The binder covers the β-sheet face of small ribosomal subunit protein bS6 from Chloroflexota, together with one edge of that sheet and the neighbouring loops. All structures and binding changes described here are computed, and none is confirmed by measurement.

Target sequence: MREYELVFMIRPEVTDDELPGVVDRVKQIVADCGGTIARLTSWGRRKLAYPIANALEATYMLAHLQLEPSTALKLEANLRLADDVLRHLLVRSEGWGQVTAIPSSGEESKESSHGQSE

Starting sequence of the 80-residue minibinder: GLSNLEIIKLVIEEAGVDMFRMSEDEDEVPIFIEDGELIVRGKNVTHKETKDSVLIDVNGKKFRITFDPEERVLVRKRLN

In silico complex, binder last:
Amino acid sequence: MREYELVFMIRPEVTDDELPGVVDRVKQIVADCGGTIARLTSWGRRKLAYPIANALEATYMLAHLQLEPSTALKLEANLRLADDVLRHLLVRSEGWGQVTAIPSSGEESKESSHGQSE
Amino acid sequence: GLSNLEIIKLVIEEAGVDMFRMSEDEDEVPIFIEDGELIVRGKNVTHKETKDSVLIDVNGKKFRITFDPEERVLVRKRLN
């Protein structure tokens, strides 16, 4: 088992009511490859840098998952067959385990000066 | 043929996915290819390219992106 980060883009025609079903299908694809999703986050709908299959926007999802490296190609192939997934990118994460030992929730990773550089 | 840096850029460009999460503080880190150049945006985010990798600093957290030719996957390694 190694740790990966999967970004996947869901076509804009998928409604809010349909979105959980699409996400469940991606979860099943991961599970069929023997993988486990540790965390799943939505980045919401965003405008694409260029049209993909006539879509101008997509819903972005980020998954932290664990997977055997030998099954990564199977995962990617199955994601390519998922009609509701426009694009995906799988990246292996190393050293990520440095943050798995968080015995207290006292991390203050807020206080931002970002968003001011406009 | 291609350097590892060139392969990294091609994989990002072909994927067409223009965002990574590098930080757990919920800041988006847009990473994409524009006119052949790697663009990395975000709060307190900088990057440097080497012949074989991309180095990214997100709020002092340092990452290295490389390409693993055996798995044919990008690798993001936390350095600190």

In the starting complex, binder strand 7 pairs with the target backbone at R92 and E94. Binder V17 rests among target V7, M9, R87, H88 and L89, while binder M19 and R21 lie against target W43. Every substitution is made in the binder and judged against the current lead, initially the starting design.

In trial 1, the E28→L variant shows improved predicted binding to the target. On binder strand 2, the glutamate only grazes target W43, whereas leucine settles against it. A nonpolar side chain plausibly suits the indole ring better than a carboxylate, which is costly to remove from water. Binder R21 also gains packing with target E5, although binder F20 and L74 lose theirs with target V91. This variant becomes the current lead.

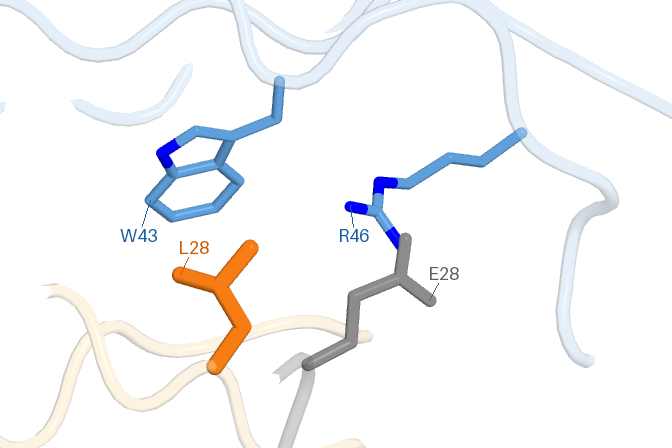
E28→L beside target W43 and R46, with the old binder laid onto the new pose, the old side chain gray, the new one orange and target residues blue. In every panel, a dashed line is a polar contact in that particular model; the text follows the consensus of the predictions, so the two can differ.

In trial 2, D68→M likely makes the design a looser binder than the current lead. The aspartate on strand 6 forms a salt bridge with target R92; methionine still touches that arginine but cannot pair with its charge. The bridge from binder E71 to target R2 also disappears, suggesting that this basic patch favors acidic partners. D68 is retained.

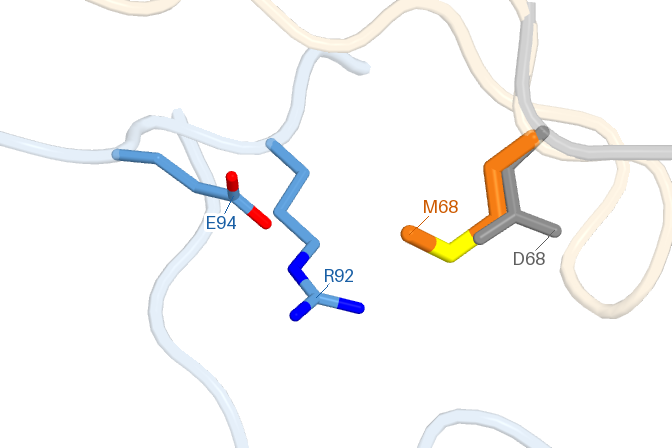
D68→M with target R92 and E94.

Given R64→N in trial 3, the binder is expected to bind the target about as well as before. Neither side chain at this strand 6 position makes a lasting target contact, which probably explains why removing the charge matters little. The current lead is unchanged.

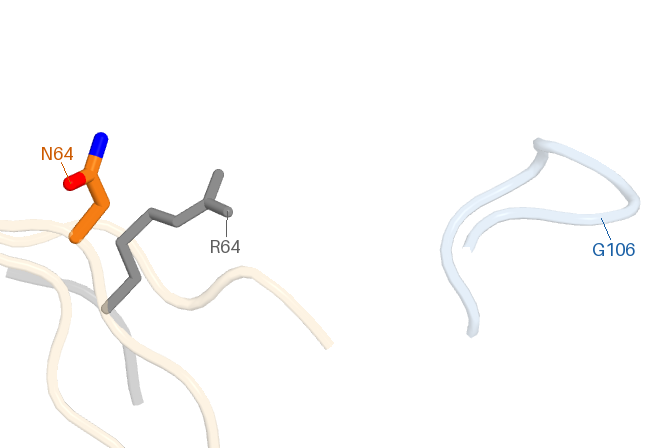
R64→N with target G106.

In trial 4, the R78→E variant shows reduced binding in the prediction. The arginine on strand 7 lies against target W96, but glutamate gives up that contact and only brushes target E94. Binder E24 also loses its hydrogen bond to target W96. A long cationic side chain probably suits this aromatic and acidic neighbourhood better, and R78 stays.

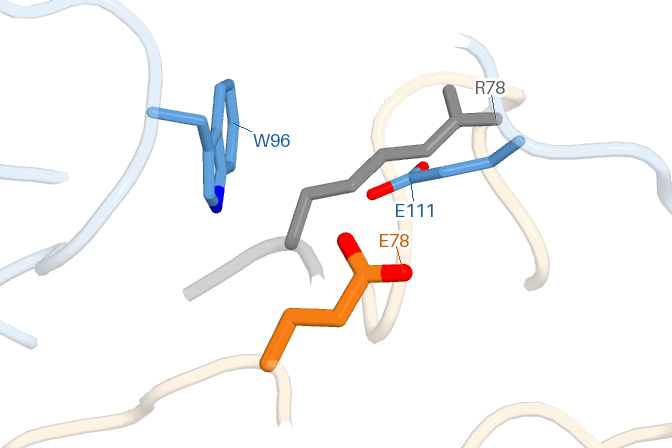
R78→E with target W96 and E111.

Trial 5 combines A15→T, F20→M and K77→L, which are predicted to loosen binding. Binder positions 15, in helix 1, and 20, in strand 1, still meet target L89, and position 77 on strand 7 still meets target E94. Elsewhere, binder M19 leaves target W43 while binder E26 reaches it. These contacts do not clearly explain the decline, and the set is dropped.

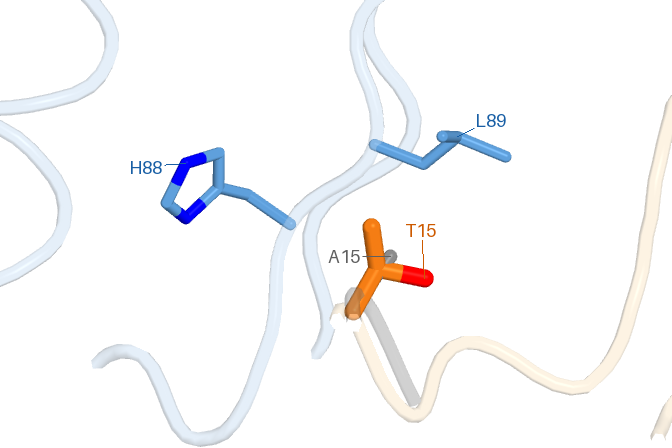
A15→T with target H88 and L89.

With F32→L, T50→H and V75→E in trial 6, the binder is expected to bind far worse. On strand 2, leucine loses the contacts that phenylalanine makes with target A49 and Y50. On strand 7, valine lies against target R92 and E94; glutamate gains a salt bridge to the former but brings its charge close to the latter. Binder position 50 has no stable contact either way. Lost aromatic packing and charge repulsion may both contribute, but neither is isolated. None of the substitutions is kept.

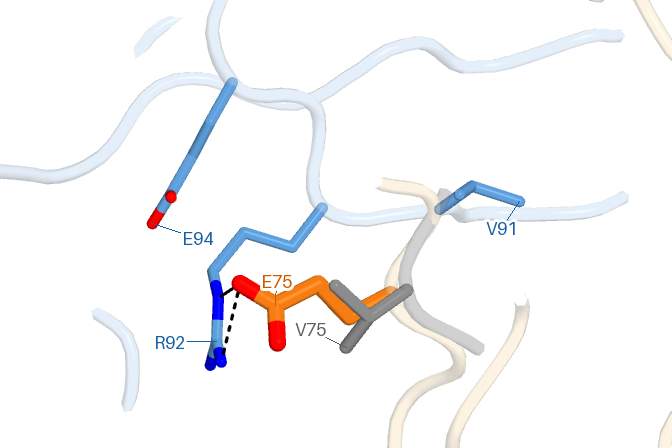
V75→E with target V91, R92 and E94.

In trial 7, the variant carrying R21→I, F63→M and E71→L shows greatly reduced computed binding. R21 on binder strand 1 bridges to target E5 and lies against target W43 and L62, whereas isoleucine merely skims W43. Binder loop residue E71 forms salt bridges with target R2 and R92 and a hydrogen bond with target Y4, none of which leucine can make. Binder position 63 loses target W96, and the pose shifts. The missing polar interactions are a plausible cause, though their shares cannot be separated. The current lead stands.

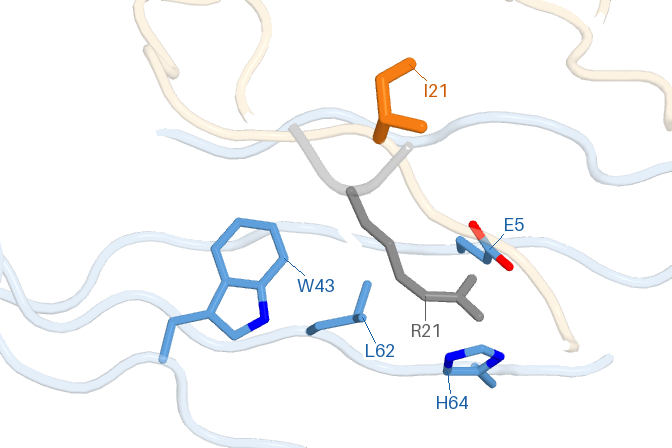
R21→I with target E5, W43, L62 and H64.

In trial 8, V17→L is predicted to give a looser binder. Both side chains in this loop reach target V7, M9, R87, H88 and L89. With leucine, however, binder M19 loses target W43 and binder V73 loses target V91. The larger residue may fit the site only by disturbing packing elsewhere, and valine is retained.

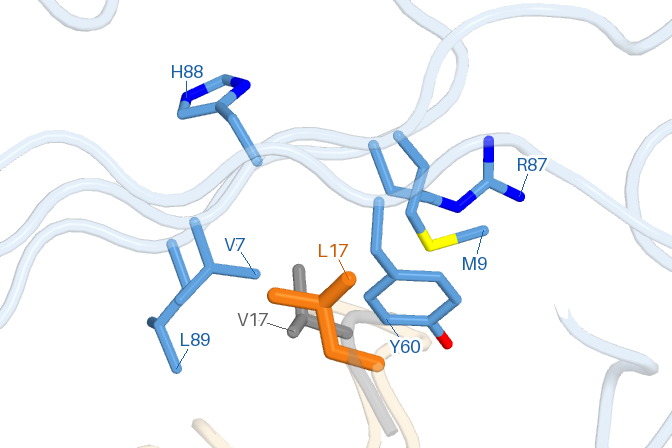
V17→L among target V7, M9, Y60, R87, H88 and L89.

If given F20→V, as in trial 9, the binder is expected to bind worse. Phenylalanine rests on target L89, which the shorter valine scarcely reaches, and neighbouring binder M19 loses target W43 and Y60. Valine appears too small to fill this hydrophobic part of the interface and is not adopted.

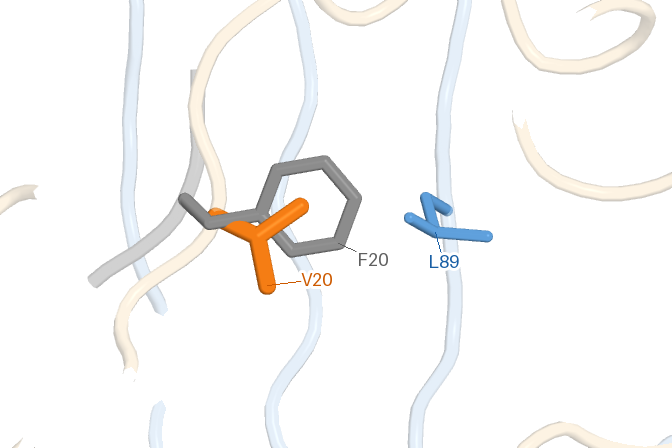
F20→V with target L89.

In trial 10, the P30→R variant shows improved modelled binding. Proline on strand 2 has no persistent target contact, while arginine donates a hydrogen bond to the backbone of target K47. Binder L74 also regains target V91. The new bond is a likely contributor, and replacing proline may additionally favor regular strand geometry. This variant, carrying E28→L and P30→R, becomes the current lead.

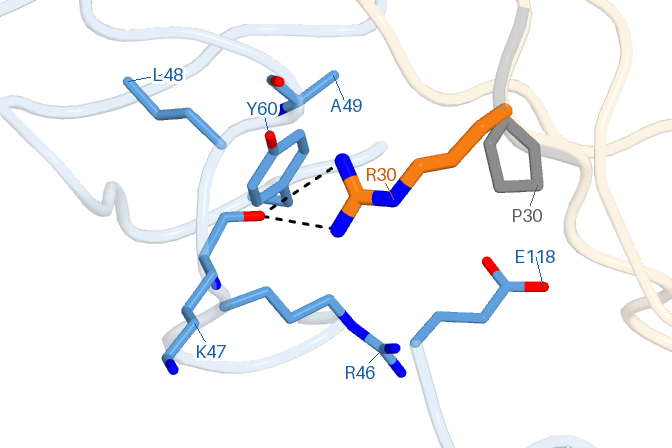
P30→R near target R46, K47, L48, A49 and Y60, with the old binder laid onto the new pose.

In trial 11, R76→L makes the predicted binding looser. Leucine preserves the strand 7 backbone hydrogen bonds to target R92 and E94, as well as contact with target W96. It loses arginine's salt bridge to target E5 and hydrogen bond to target S93. The polar tip therefore seems to add something beyond strand pairing, and R76 is kept.

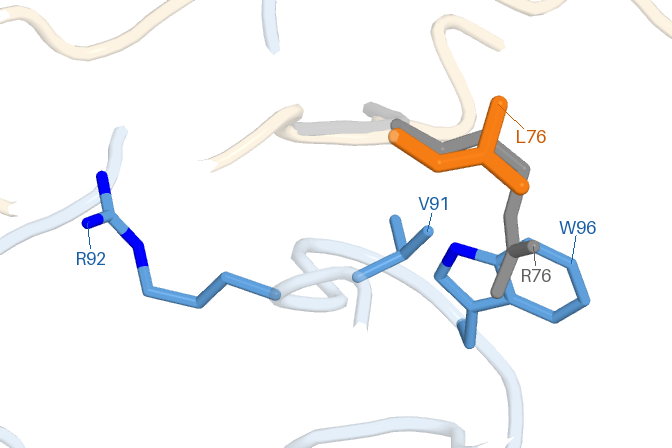
R76→L with target V91, R92 and W96, with the old binder superimposed on the new pose.

With L79→I in trial 12, the binder is expected to bind much as the current lead does. This loop position follows strand 7, and neither isomer engages the target consistently, so the exchange presumably has little to act on. It is not carried forward.

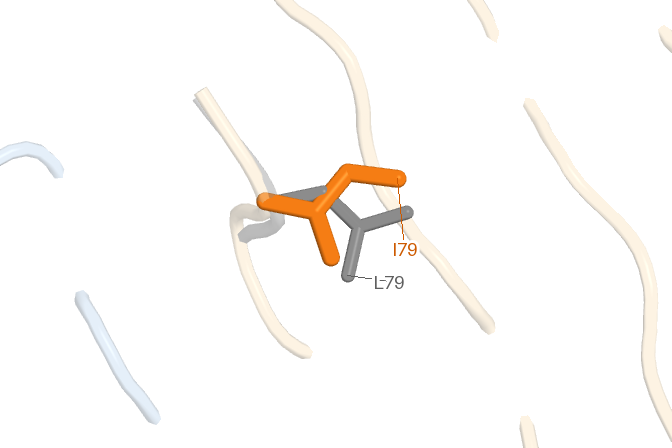
L79→I, with no target residue near enough to be drawn.

In trial 13, the F20→M variant shows essentially unchanged predicted binding. Phenylalanine's packing against target L89 gives way to light contacts with target W43, L89 and V91, and binder G16 gains a backbone hydrogen bond to target Y50. Long, flexible methionine may fill the space more adequately than valine. The current lead keeps F20.

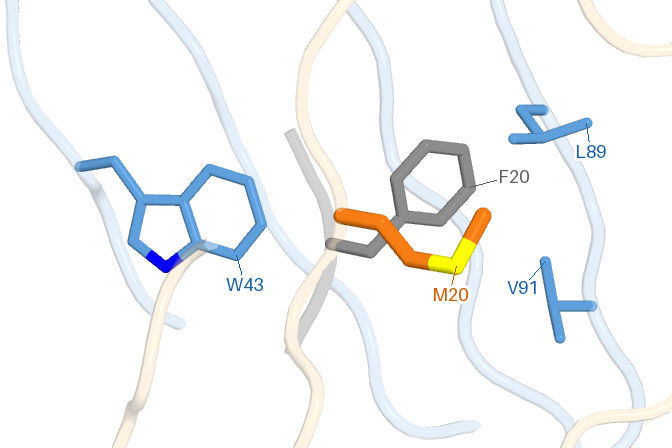
F20→M with target W43, L89 and V91.

Trial 14 introduces D18→S, L28→Q and R30→A, together predicted to make a looser binder. Binder loop residue D18 hydrogen-bonds to target Y60 and the backbone of target A49, whereas serine only grazes Y60. Alanine removes the bond to target K47, while glutamine still meets target W43. The pose shifts, and binder F32 loses target Y50. Weaker anchoring along this target loop is a reasonable explanation, although no single substitution can be blamed. The set is discarded.

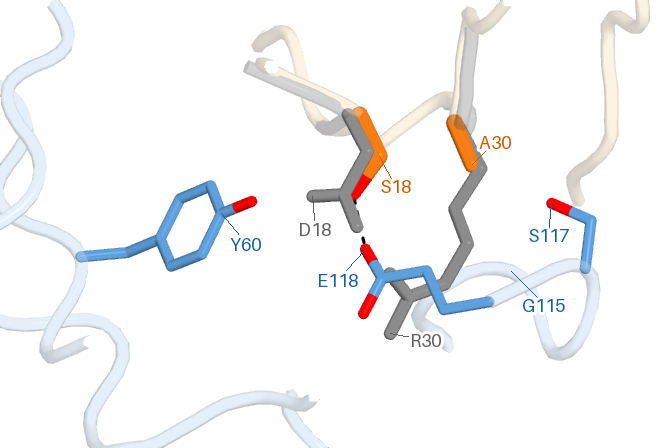
D18→S and R30→A with target Y60, G115, S117 and E118, with the old binder laid onto the new pose.

Given R21→F, L74→Q and R76→W in trial 15, the binder is expected to bind far worse. Phenylalanine keeps target W43 but loses target L62, H64 and W96. Binder positions 74 and 76 maintain their backbone pairing, and both new side chains touch target V91, but the hydrogen bond to target S93 is gone and the pose shifts. Both replaced arginines form salt bridges with target E5, so leaving that acid without them may account for much of the combined loss. The current lead is retained.

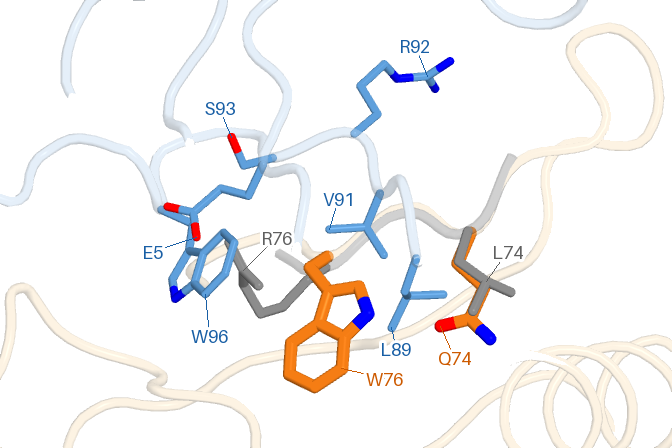
R76→W and L74→Q with target E5, L89, V91, R92, S93 and W96.

In trial 16, the K77→V variant shows about the same computed binding. Both lysine and valine lie against target E94 from strand 7. The lysine forms no salt bridge there, which may be why its charge is dispensable. The substitution is not adopted.

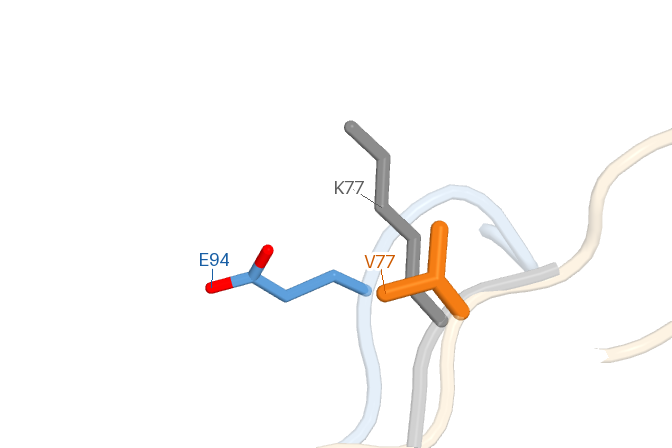
K77→V with target E94.

In trial 17, V11→W, F20→M and F63→M are predicted to make a tighter binder. Before and after, binder position 11 in helix 1 only brushes target L89, position 20 rests against that leucine, and position 63 on strand 6 meets target W96. Binder G16 gains a backbone hydrogen bond to target Y50, and binder L74 trades target V91 for L89. F20→M alone gives the same hydrogen bond without a predicted gain, so the contacts leave the improvement unexplained. All three substitutions are carried forward.

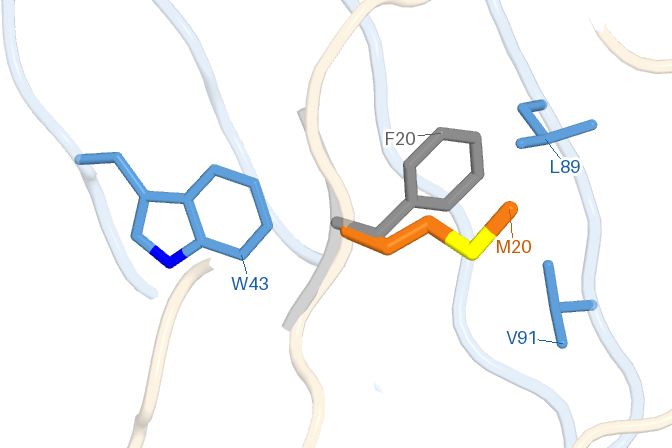
F20→M, one of the combined substitutions, with target W43, L89 and V91.

The best design overall is the trial 17 variant, which carries V11→W, F20→M, E28→L, P30→R and F63→M. It is predicted to bind far better than the starting design, and its interface is modelled with confidence.

Final sequence: GLSNLEIIKLWIEEAGVDMMRMSEDEDLVRIFIEDGELIVRGKNVTHKETKDSVLIDVNGKKMRITFDPEERVLVRKRLN

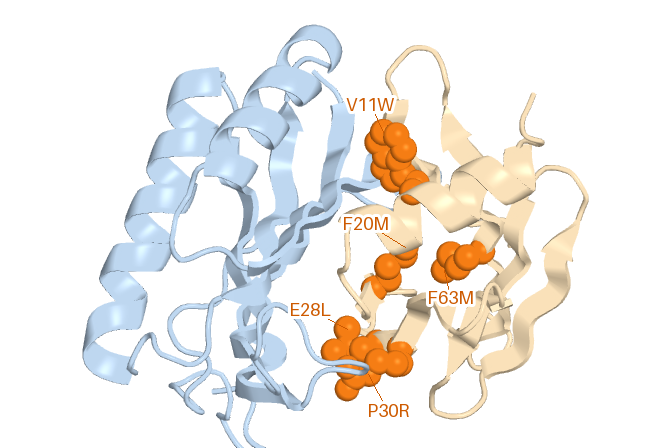
The whole final complex, with the target pale blue, the binder pale orange and side chains that differ from the start as orange spheres.

The predictions favor a binder that pairs L74, R76 and R78 with the target backbone at R92 and E94 and covers the sheet with well-fitted nonpolar side chains. These include valine at binder position 17, phenylalanine or methionine at 20 against target L89, and leucine at 28 against target W43. Around them, the predictions favor binder arginines at 76 for target E5 and S93, at 78 for target W96 and at 30 for the target K47 backbone, with aspartate at 68 for target R92. Binder D18, R21, F32 and E71 also appear worth keeping, although that evidence comes only from combined substitutions.

Binder positions 64, 77 and 79 tolerate the single substitutions tried. The predictions argue against enlarging binder V17 to leucine, shrinking position 20 to valine, reversing the charge at 78, or replacing salt-bridging residues with hydrophobic ones, particularly those facing target E5 and R92.